Changing an antibody against a HicA family toxin

The target is a type II toxin-antitoxin system HicA family toxin from Planctomycetota.

Target sequence: MKEQVSFEEVLELFESHGWKLQKIYESYRVFVKQGELPWLIPVHDKKVDAEYVKKFKEFLEDRGEIQGT

Starting antibody Fv, numbered sequentially along each chain: VH: EVQLVESGGGLVQPGGSLRLSCAASGFTLRNYIIHWVRQAPGKGLEWVGLIRPRRGLTIYDPKFQDRATISADNSKNTAYLQMNSLRAEDTAVYYCARLNPYDPAYWGQGTLVTVSS VL: DIQMTQSPSSLSASVGDRVTITCRASRDLKNELNWYQQKPGKAPKVLIYYGFVLLEGVPSRFSGSGSGTDYTLTISSLQPEDFATYYCLQNDNYSATFGQGTKVEIK

All structures and binding effects described here are computed predictions, not laboratory measurements.

The first mutant combines heavy-chain P101Q with light-chain L55A, and next to the starting design it is predicted to bind better. Heavy-chain residue 101 only grazes target Leu37 as either proline or glutamine, and light-chain residue 55 makes no lasting contact before or after. Nearby, heavy-chain Tyr102 gains packing against target Phe59. The effect may be indirect, and neither change can be credited alone. This mutant becomes the incumbent, the design that further changes build on.

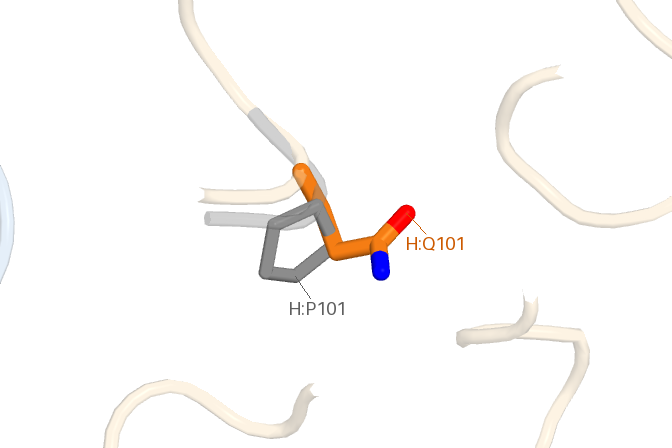
Heavy-chain P101Q, with the old side chain gray and the new one orange; target residues, blue in the close-ups, are too distant to appear here. Dashes in these pictures mark polar contacts in a single prediction; a bond that most other predictions lack is treated as absent in the text.

For heavy-chain N100D, the predicted call is much worse binding. Asn100, in CDR-H3, has no stable contact with the target, yet with aspartate the model cannot settle on a reliable complex. Contacts do not explain this, though the added charge might disturb the loop. The incumbent stays.

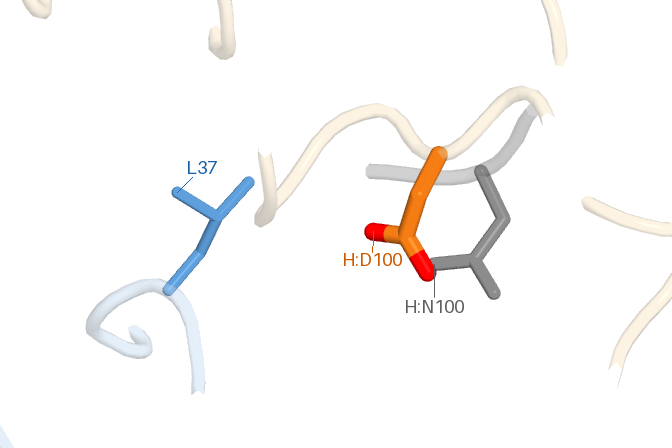
Heavy-chain N100D, overlaid on the earlier design's pose, with target Leu37.

Light-chain V53L gives essentially no change in predicted binding. In CDR-L2, Val53 rests against target Leu40, whereas leucine rests against Pro38. Heavy-chain Tyr102 also gains a backbone-to-backbone hydrogen bond with target Leu37. Trading one nonpolar contact for another seems to bring no net benefit, and valine remains.

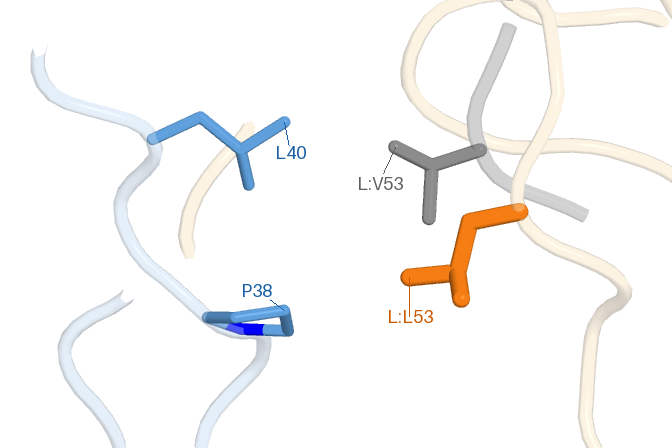
Light-chain V53L with target Pro38 and Leu40.

The heavy-chain P104S mutant is expected to lose a great deal of affinity. Pro104 in CDR-H3 lies against Leu37 in a target loop, and with serine no dependable binding arrangement emerges. Proline offers both a nonpolar surface and a restrained backbone, so the small, polar serine may sacrifice packing and loop shape together. Proline is kept.

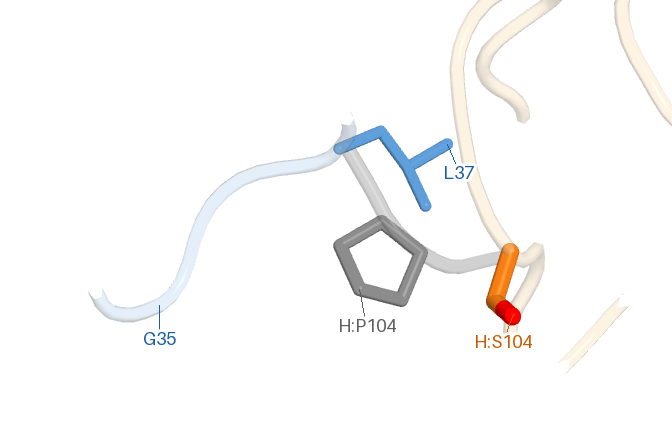
Heavy-chain P104S, overlaid on the earlier design's pose, with target Gly35 and Leu37.

With heavy-chain N31W and R55K together, the computed outcome is strongly negative for binding. Asn31 in CDR-H1 packs against target Arg63 and hydrogen-bonds to it through the backbone, while Arg55 in CDR-H2 forms a salt bridge with target Glu61. The mutant has no trustworthy placement on the target. Tryptophan may be too bulky, or lysine a poorer partner for the acid, but this pair cannot separate the two. Both are dropped.

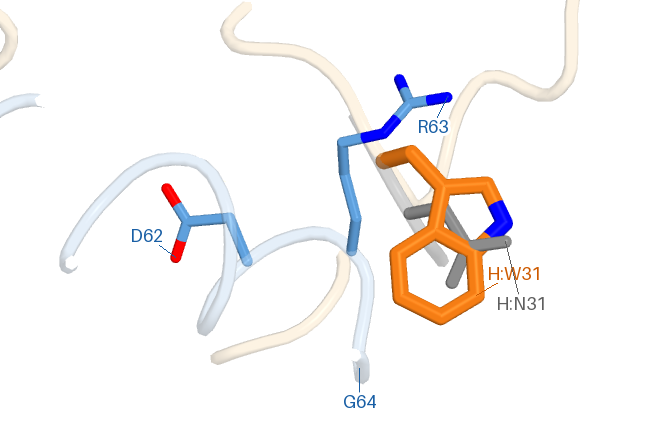
Heavy-chain N31W with target Asp62, Arg63 and Gly64.

Next to the incumbent, the mutant carrying heavy-chain Y102N and light-chain N31H is predicted to bind better. Heavy-chain Asn102 still touches target Trp39 and Phe59, as the larger tyrosine does. In CDR-L1, Asn31 merely brushes target Tyr28, whereas histidine packs against it and forms a hydrogen bond. A polar ring is a plausible partner for tyrosine, though either change could supply the gain. Both are carried forward.

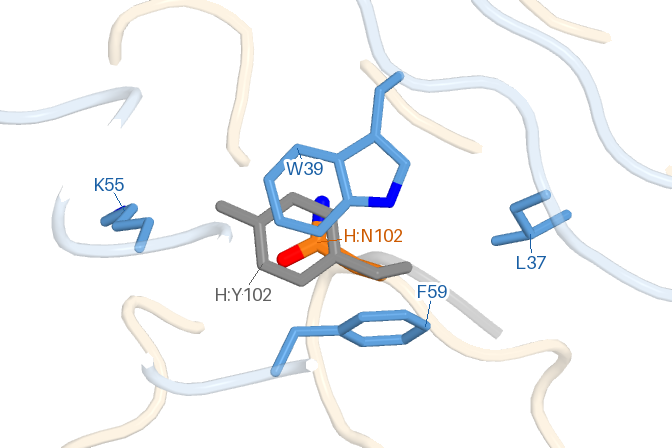
Heavy-chain Y102N with target Leu37, Trp39, Lys55 and Phe59.

For light-chain E32D, the call is no real difference in modelled binding. Glutamate and aspartate both form a salt bridge with Lys55 on the target helix. The long, flexible lysine can probably accommodate the shorter acid. The incumbent keeps Glu32.

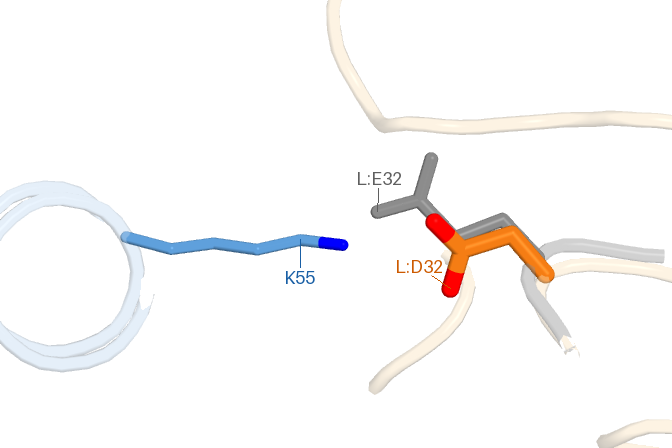
Light-chain E32D with target Lys55.

Heavy-chain R55K with light-chain Y50F leaves predicted binding about the same. Heavy-chain Lys55 retains the salt bridge to target Glu61 but loses arginine's bridge to Asp62. Light-chain Phe50 still packs on target Pro38 and Leu40, and adds Leu37, but gives up tyrosine's hydrogen bond to the Pro38 backbone. Heavy-chain Asn102 now bonds to that backbone, perhaps compensating. Neither change is kept. Since lysine is tolerated here, suspicion for the earlier failure leans toward heavy-chain N31W, without proving it.

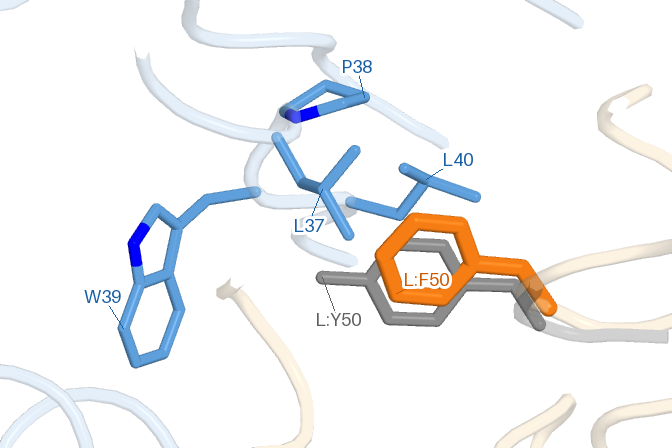
Light-chain Y50F with target Leu37, Pro38, Trp39 and Leu40.

The mutant with heavy-chain R54M and light-chain H31I is expected to roughly keep the incumbent's affinity. Heavy-chain Met54 still touches target Asp62, but loses arginine's hydrogen bond to that residue's backbone and its contact with Gly64. Light-chain Ile31 cannot hydrogen-bond to target Tyr28, but packs against both it and Leu40. Added nonpolar contact may offset the lost polar bonds. The incumbent stands.

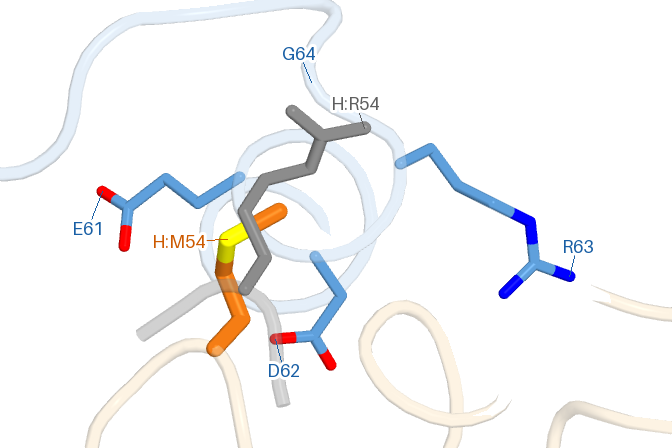
Heavy-chain R54M with target Glu61, Asp62, Arg63 and Gly64.

The computed outcome of light-chain Y49S is about flat for binding. Tyr49, a framework residue, leans on target Leu37, and serine no longer holds that contact. This packing therefore seems dispensable, in contrast to heavy-chain Pro104, which touches the same leucine. Tyrosine stays.

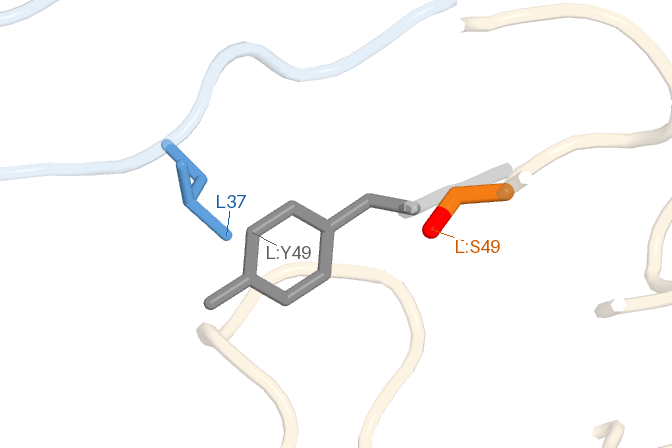
Light-chain Y49S with target Leu37.

Next to the incumbent, the heavy-chain Y32F mutant is predicted to bind about equally well. Either ring in CDR-H1 packs against target Arg63, suggesting that the tyrosine hydroxyl adds little. The change is not adopted.

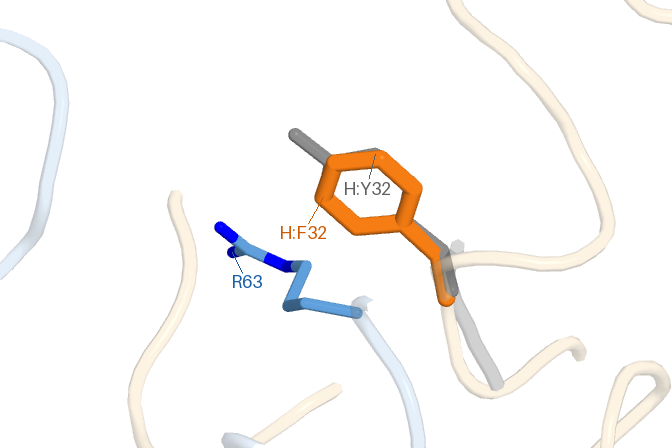
Heavy-chain Y32F with target Arg63.

For heavy-chain N31R, the predicted call is no appreciable difference. Arginine preserves asparagine's packing and backbone hydrogen bond with target Arg63, and adds a bond to that residue's backbone. It also puts two positive charges close together, which may cancel the benefit. Asn31 remains, although the position evidently has room for a long, flexible side chain.

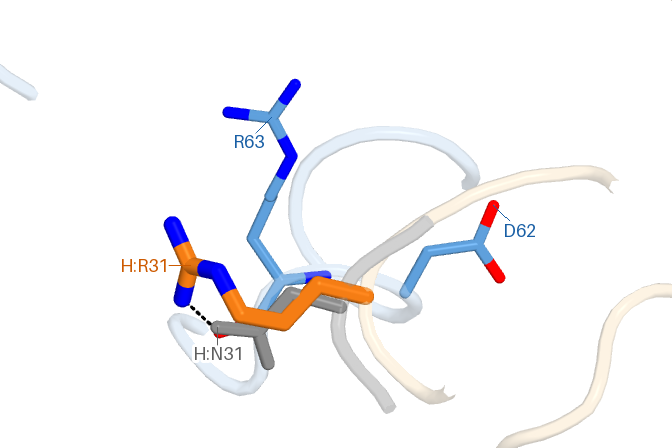
Heavy-chain N31R with target Asp62 and Arg63.

Heavy-chain I33W gives a better predicted binder. Ile33 in CDR-H1 scarcely reaches target Asp62, whereas tryptophan hydrogen-bonds to it and packs against Glu58. The indole offers a broad face and an NH donor, which likely suits this acidic stretch of helix. Neighbors shift too: heavy-chain Arg52 gains packing and a hydrogen bond at the Glu58 backbone, while heavy-chain Asn31 moves its contact from target Arg63 to Asp62. This mutant is the new incumbent.

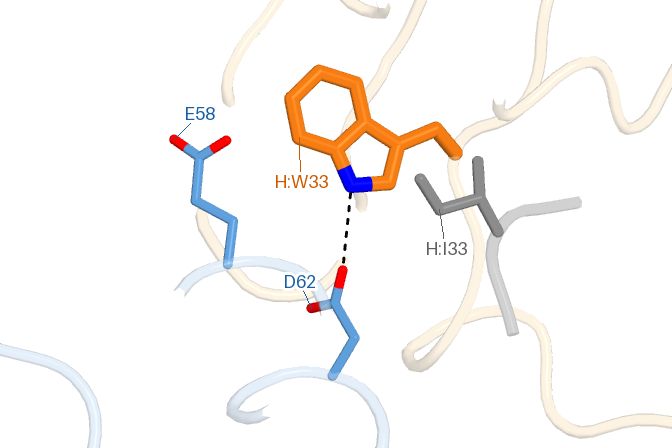
Heavy-chain I33W with target Glu58 and Asp62.

The light-chain V53I mutant is expected to gain affinity. In the current incumbent Val53 has no persistent target contact, but isoleucine reaches Pro38. Light-chain His31 also gains packing on target Tyr25 and Leu40, while losing its hydrogen bond to Tyr28. Leucine reaches Pro38 too, without benefit in the earlier design, so that contact alone is not an explanation. Isoleucine's branching near the backbone, or the changed surroundings, may matter. The change is kept.

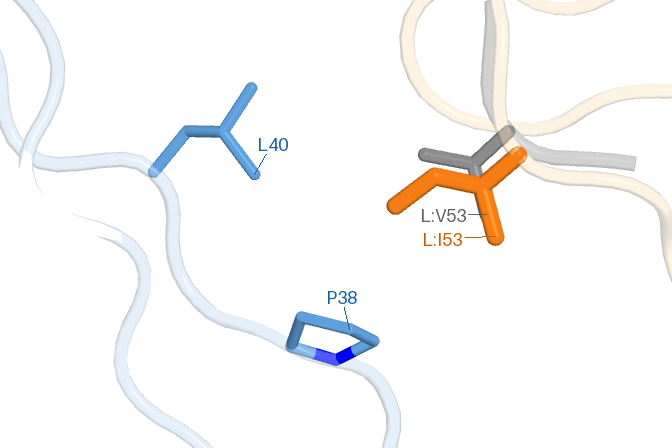
Light-chain V53I with target Pro38 and Leu40.

Heavy-chain Y32F, now computed with Trp33 beside it, is roughly flat for binding. Phenylalanine again packs against target Arg63 as tyrosine does, so the hydroxyl still appears unimportant. The incumbent is unchanged.

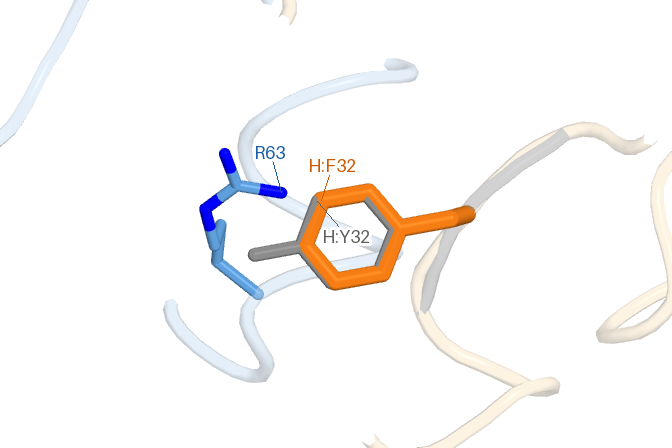
Heavy-chain Y32F with target Arg63.

The best design overall carries heavy-chain I33W, P101Q and Y102N with light-chain N31H, V53I and L55A. It is predicted to bind far better than the start, with a confidently modelled interface.

Final sequence: VH: EVQLVESGGGLVQPGGSLRLSCAASGFTLRNYWIHWVRQAPGKGLEWVGLIRPRRGLTIYDPKFQDRATISADNSKNTAYLQMNSLRAEDTAVYYCARLNQNDPAYWGQGTLVTVSS VL: DIQMTQSPSSLSASVGDRVTITCRASRDLKHELNWYQQKPGKAPKVLIYYGFILAEGVPSRFSGSGSGTDYTLTISSLQPEDFATYYCLQNDNYSATFGQGTKVEIK

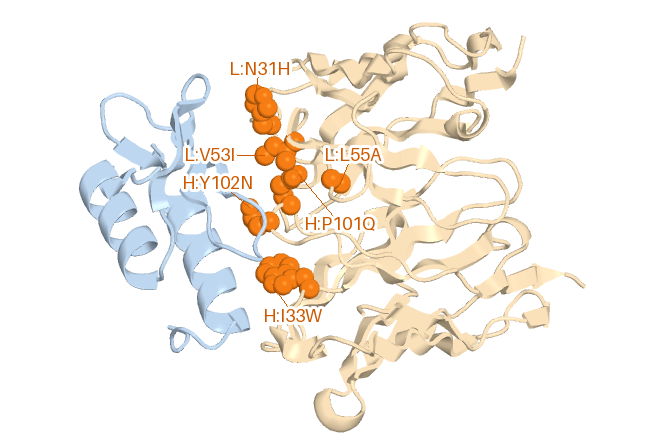
The whole final complex, with the target pale blue, the binder pale orange and side chains that differ from the start as orange spheres.

Along the target helix, the predictions favor complementary charges and hydrogen-bond donors. Target Glu58, Glu61 and Asp62 are met by heavy-chain Trp33, Arg52, Arg54 and Arg55 and light-chain Tyr94, with the clearest support for tryptophan at 33. Target Lys55 takes either acid at light-chain 32. Target Arg63 pairs with heavy-chain Asp103 and accepts either tyrosine or phenylalanine at heavy-chain 32.

On the target's loop and strands, the predictions favor rings and nonpolar packing: heavy-chain Pro104 on Leu37, light-chain Ile53 on Pro38, and light-chain His31, Tyr50 and Phe52 across Tyr25, Tyr28 and Leu40. Target Trp39 accepts a modest asparagine at heavy-chain 102, and the ring at light-chain 49 looks optional.

In the heavy chain, the predictions argue against aspartate at 100, serine at 104 and, less certainly, tryptophan at 31. Position 100 is a reminder that a residue can matter to modelled binding without holding any steady contact with the target.